# Designing a minibinder for a MORN repeat protein

Our target is a MORN repeat protein from Neisseriaceae.

Target sequence: MKKYLFLLINFYIASAWAQQLNHQGCAYQGDVVQNKPHGKGVLTCPDGRIYTGDFVRGEFEGQGQYIVPNQHGILITPFGMNSDKLKNMVLVGHFSRGMAHGKFKVYQDGNYLFNFTFHQGIARDMKLAK

Starting binder: DLEEMKGNAPPDFYFELRDIGRQKGISPKEFRKQAEEKYKEFVEKYQLNEEEKKELRRVFDQYEKKFLSR

In silico complex, binder last:
Amino acid sequence: MKKYLFLLINFYIASAWAQQLNHQGCAYQGDVVQNKPHGKGVLTCPDGRIYTGDFVRGEFEGQGQYIVPNQHGILITPFGMNSDKLKNMVLVGHFSRGMAHGKFKVYQDGNYLFNFTFHQGIARDMKLAK
Amino acid sequence: DLEEMKGNAPPDFYFELRDIGRQKGISPKEFRKQAEEKYKEFVEKYQLNEEEKKELRRVFDQYEKKFLSR
């Protein structure tokens, strides 16, 4: 009896601490520590960029999903590219200190296109989907 | 700056190959001709070293294989 009530109370407490804030000109909703994104959250930018995943001290960290906007000329900072090169794509992988790190899967319209591995800002070992 | 652009060359090259392969009625011979021209452009544009050229060639070969199996 008390175990289930304890779980429900902890859920409510966590939900009450999830916050919405402006982060670098984008709307953030999720876990916050010291007025910075920290933990799980969603960053939604007016230009259509969307990151869903983990944050550490205001930066993308750990597992995440990045939606590239259907607008040209938008710098996609985690990948060091503008949106013209990644237009209309969803990238799924790991981030470290705000930058893409390790293996990424790239999708368009729900279709898996290819994967690659980021090594210090260089895309390598690219493998096309079958 | 140039090094950052090199890191993006493989995905950019994939999309160039896809544009070539999407041309209506393109033959395998014409595809390879245009793809080889684009490969040379990338090598020169990014001043790719031998390892970087090998990576781009791997993308080329993978895409051509898929194109031929369509």

Every structure and binding effect here is computed; none is measured.

## Helices 1 and 3

We begin by mutating the binder: G to K at position 7, P to L at 11 and Q to E at 62. Together, these are predicted to be strongly unfavorable for binding. Originally, G7 makes a backbone hydrogen bond with target A123, P11 rests against target F114 and F116, and Q62 hydrogen-bonds to the target backbone at M126 and L128. The variant has no reliable pose, so we cannot say which contact gives way.

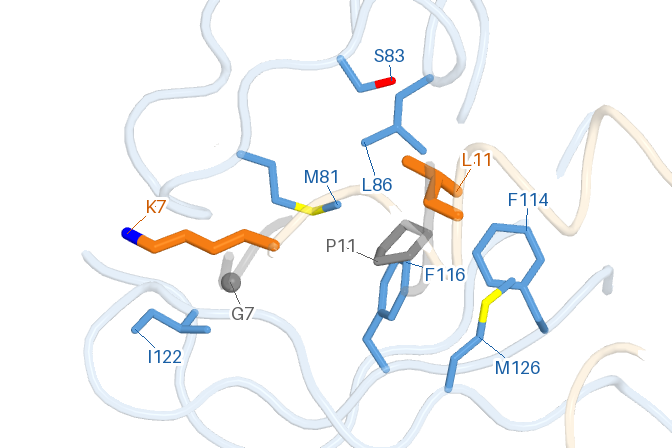
Binder positions 7 and 11 mutated to K and L near target F114, F116 and I122, with old side chains gray, new ones orange and target residues blue. These views use one predicted model apiece and draw its polar contacts as dashes; the text goes by what most predictions agree on, which may be fewer bonds.

Next we change F to R at position 15, E to Y at 51 and E to Q at 55. The predicted hold is much looser. R brings charge to where F15 meets the target's hydrophobic M89, L113 and F114, while Y cannot keep E51's salt bridge to target R124. Either could be costly.

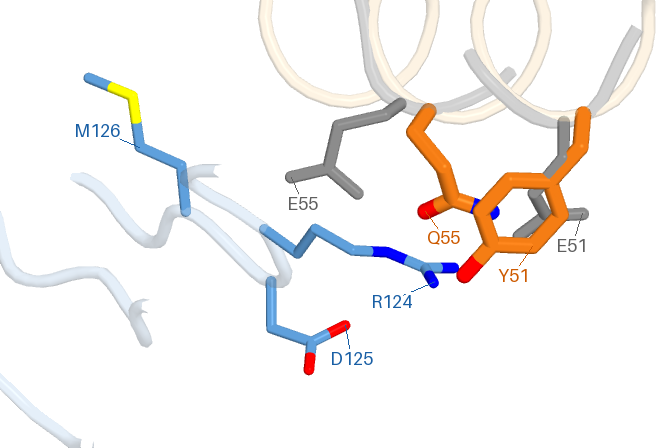
Y51 and Q55, overlaid on the earlier pose, near target R124, D125 and M126.

Now take G to R at position 7, P to I at 11 and R to Q at 58. Of the starting design and this variant, the variant is predicted to bind better, and becomes our working design. R7 trades the backbone bond for packing against target I122. I11 touches target L86 and F114, plausibly suiting that greasy surface while removing a proline from the helix. Position 58 makes no lasting contact either way.

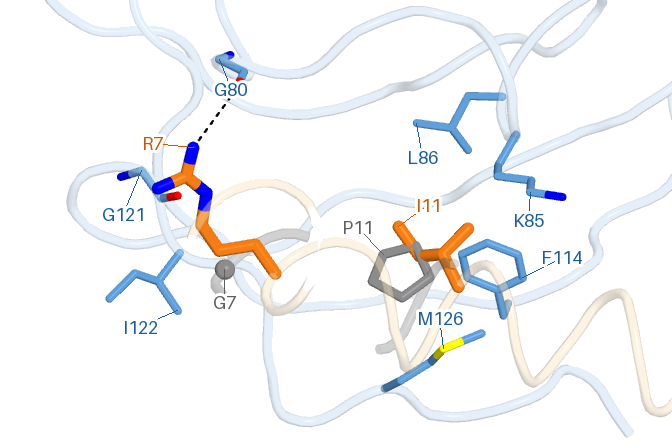
The mutations to R7 and I11, with target L86, F114 and I122.

## Along helix 1

R to V at position 7, P to V at 10 and R to E at 18 are, in the model, very unfavorable. R7 was lying against target I122, P10 grazing M126, and R18 hydrogen-bonding to Q108. Shorter side chains at 7 and 18 may not reach their partners.

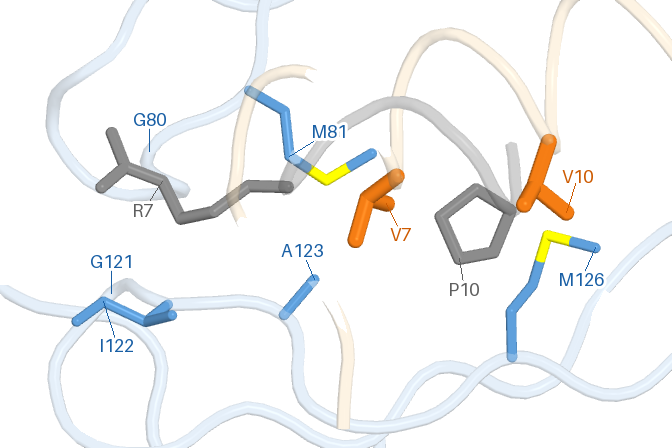
The mutations to V7 and V10, with target I122, A123 and M126.

We change E to Y at position 4 and Y to V at 14, and the computed grip weakens sharply. E4 was bonded to the backbone of target N82, and Y14 spanned target F114, M126 and L128. Valine probably covers too little of that patch.

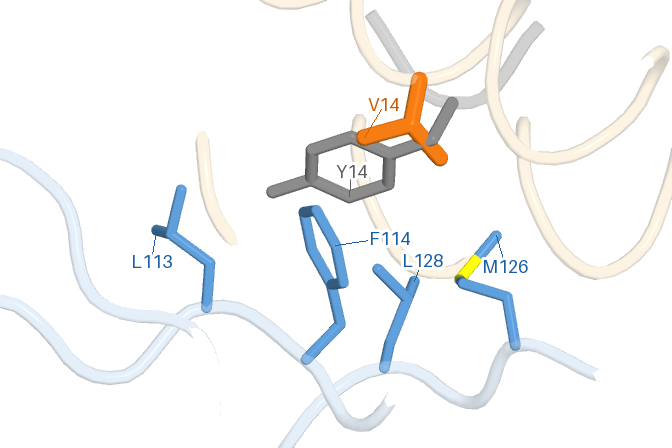
Y to V at position 14, beside target F114, M126 and L128.

Consider R to Q at position 7, D to Y at 12 and F to A at 15. Here the working design is the better predicted binder by far. R7 and D12 were touching target I122 and K85, respectively. F15 covered target K85, M89, L113 and F114, where alanine would likely leave a gap.

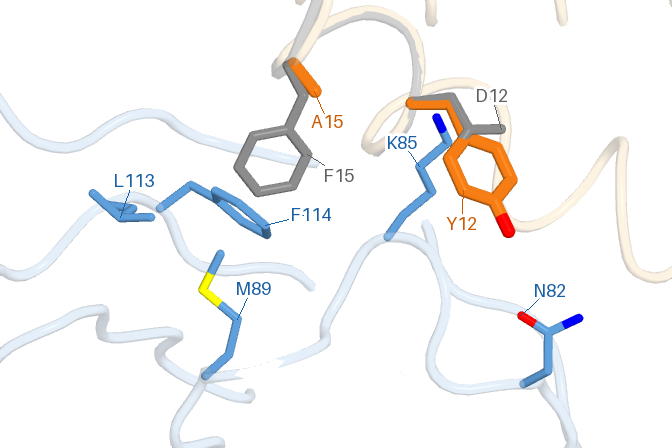
Y12 and A15, overlaid on the earlier pose, near target K85, M89 and L113.

## Facing target M126 and L128

D to L at position 12, V to F at 59 and Q to E at 62 are predicted to be unfavorable. L12 still touches target K85, and F59 extends its packing from target M126 to K127 and L128. But E62 loses the backbone hydrogen bonds, presumably because a carboxylate cannot donate them as an amide can. Binder Y14 also shifts from target M126 toward L113, and binder D19 gains a salt bridge to K85. New contacts do not guarantee improvement.

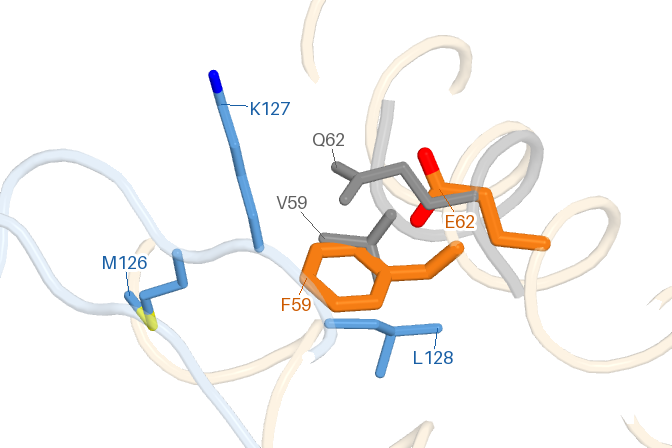
The mutations to F59 and E62, with target M126, K127 and L128.

Our next mutations are V to S at position 59 and Y to R at 63. The modelled hold becomes far looser. V59 was packed against target M126 and Y63 against L128; a small polar residue and a charged one probably make poor partners for these hydrophobic side chains.

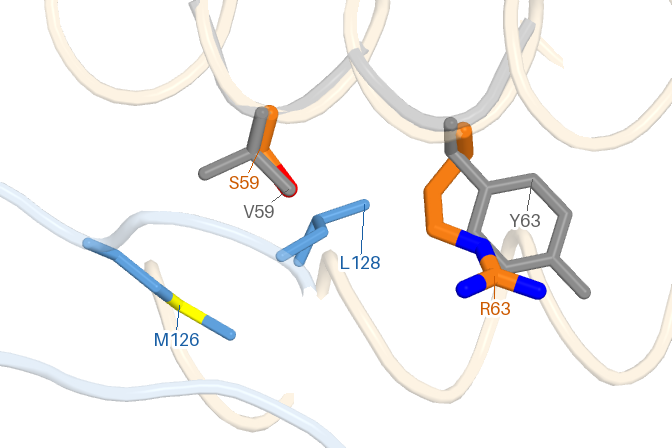
S59 and R63, overlaid on the earlier pose, beside target M126 and L128.

## Across both helices

Take I to V at position 11, E to T at 55 and K to I at 66. The predictions prefer the working design. V11 keeps target L86 and F114 and adds K85 and F116, though binder F15 loses F114. T55 gives up E55's contacts with target R124 and D125, and I66 exchanges a bond to the backbone of target A129 for packing on L128 and K130. Those losses may outweigh the gains.

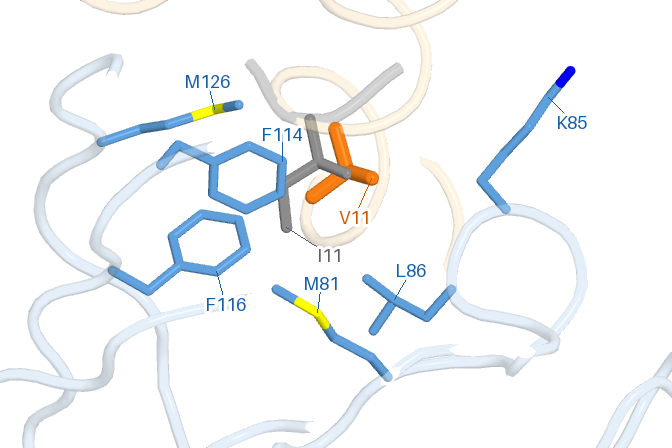
I to V at position 11, among target K85, L86, F114 and F116.

F to L at position 15 with Q to S at 62 is expected to be highly unfavorable. Leucine stays hydrophobic but lacks the broad ring facing target M89 and L113, and serine may be too short to reach the target backbone at M126 and L128.

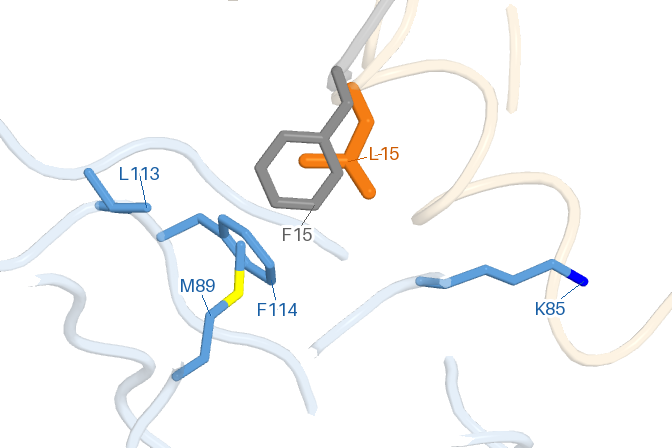
F to L at position 15, with target M89, L113 and F114.

We now combine F to L at position 15, E to Q at 55 and K to E at 66. Predicted binding is much weaker. Besides removing the ring, this alters E55 beside target R124 and removes the amine that likely bonds K66 to target A129. L15 is shared with the previous step, but is never tested alone.

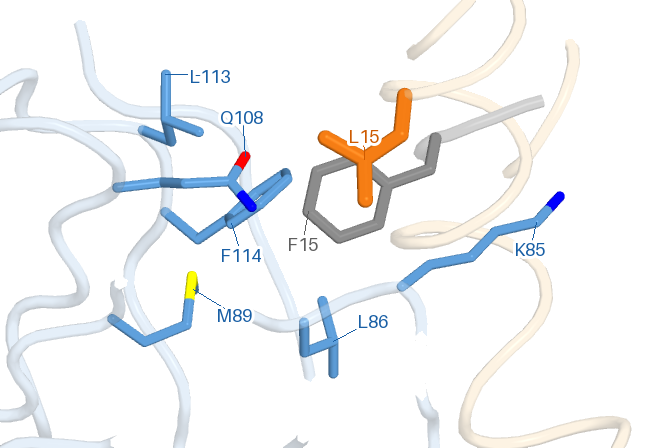
F to L at position 15, with target K85, M89, Q108 and L113.

Then come N to E at position 8, R to T at 18 and E to K at 55. The working design wins this computed comparison by a wide margin. N8 only brushed target M81, but T18 probably cannot reach Q108 as R18 did, and K55 could repel target R124.

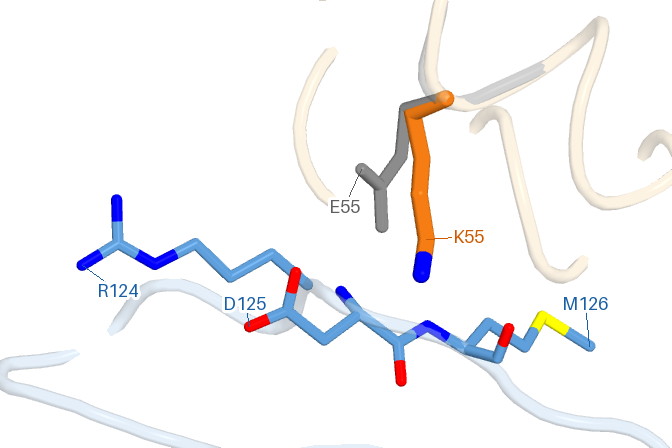
K55, overlaid on the earlier pose, near target R124, D125 and M126.

R to F at position 7, D to L at 12 and Y to K at 14 are predicted to be markedly unfavorable. R7 and D12 were contacting target I122 and K85, but my suspect is K14, which puts charge where a ring covered target F114, M126 and L128.

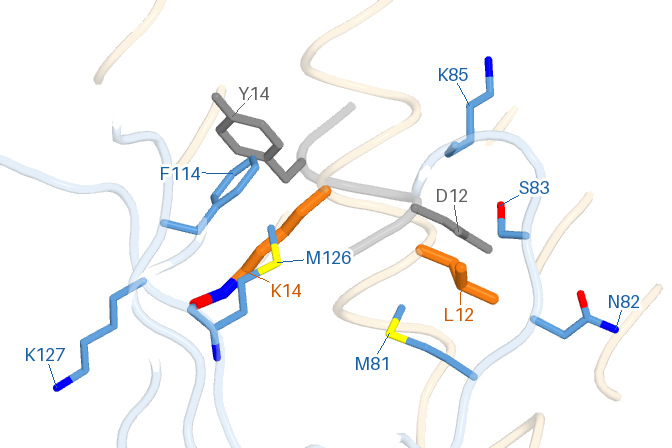
The mutations to L12 and K14, with target K85, F114 and M126.

## Around target R124 and D125

We change R to Y at position 7, E to M at 55 and Q to N at 62. The predicted hold is far looser. R7 was touching target I122, and E55 the R124–D125 stretch. N62 keeps an amide, but may fall short of the target backbone. Without a dependable pose, we cannot judge methionine separately.

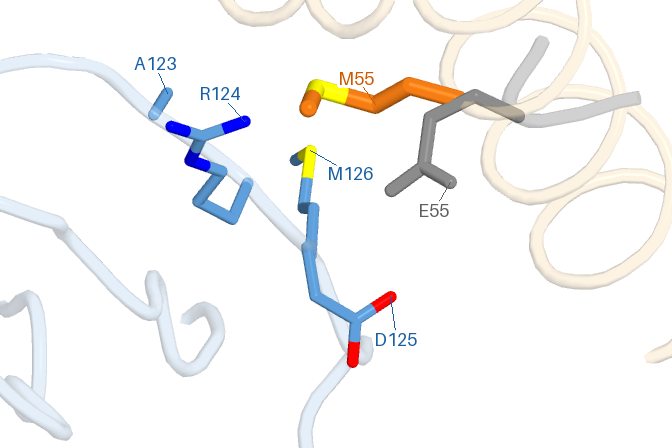
E to M at position 55, beside target A123 through M126.

Now take E to F at position 55 and K to E at 65. Of the two designs, the variant is predicted to bind far better, and becomes the working design. E55 bonded to the backbone of target D125 but sat near its negative charge. F55 removes that repulsion and lies along target A123, R124, D125 and M126. Elsewhere, binder N8 gains hydrogen bonds to target N82 and R7 meets G80, while F15 loses F114. Position 65 has no persistent contact before or after, so the ring is the likelier cause, though it is not isolated.

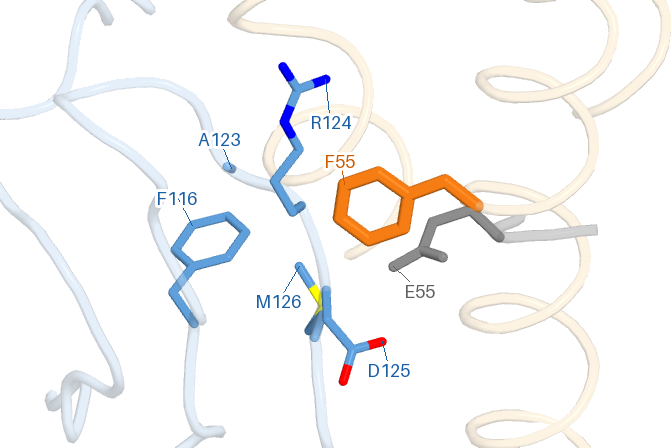
E to F at position 55, with target A123, R124, D125 and M126.

F to Y at position 15, E to D at 16 and Q to R at 58 are roughly neutral for predicted binding, so we keep the working design. Y15 gains a hydrogen bond to target Q108 but loses L113, and D16 drops a faint contact with K85. R58 bonds to the backbone of target R124 and forms a salt bridge with D125. Binder R7, P10 and Y14 each lose packing, perhaps cancelling the gains.

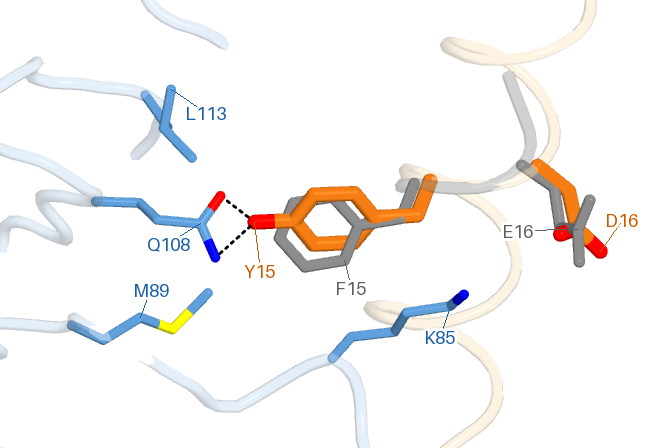
The mutations to Y15 and D16, with target K85, M89, Q108 and L113.

## What the target wants

Our best design carries R7, I11, F55, Q58 and E65, and is predicted to bind far better than the start.

Final binder: DLEEMKRNAPIDFYFELRDIGRQKGISPKEFRKQAEEKYKEFVEKYQLNEEEKKFLRQVFDQYEEKFLSR

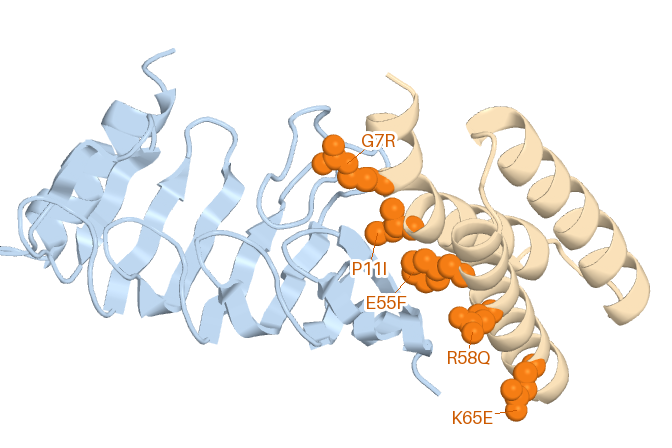
The final complex, with the target pale blue, the binder pale orange and side chains that differ from the start as orange spheres.

Because mutations came in groups, individual preferences remain inferences. On helix 1, the predictions favor hydrophobic I11 against target M81, L86, F114 and F116, and aromatic rings at 14 and 15 over target L113 and its neighbors. Around these, R7 packs on target G80, while N8, D12 and R18 hydrogen-bond to target N82, S83 and Q108.

On helix 3, they favor a ring at 55 along target A123 through M126, hydrophobic packing from V59 and Y63 against target M126 and L128, and glutamine at 62 to bond with that strand's backbone.

They argue against small or charged residues at 14 and 15, polar replacements at 59 and 63, and shortening R18 or replacing Q62.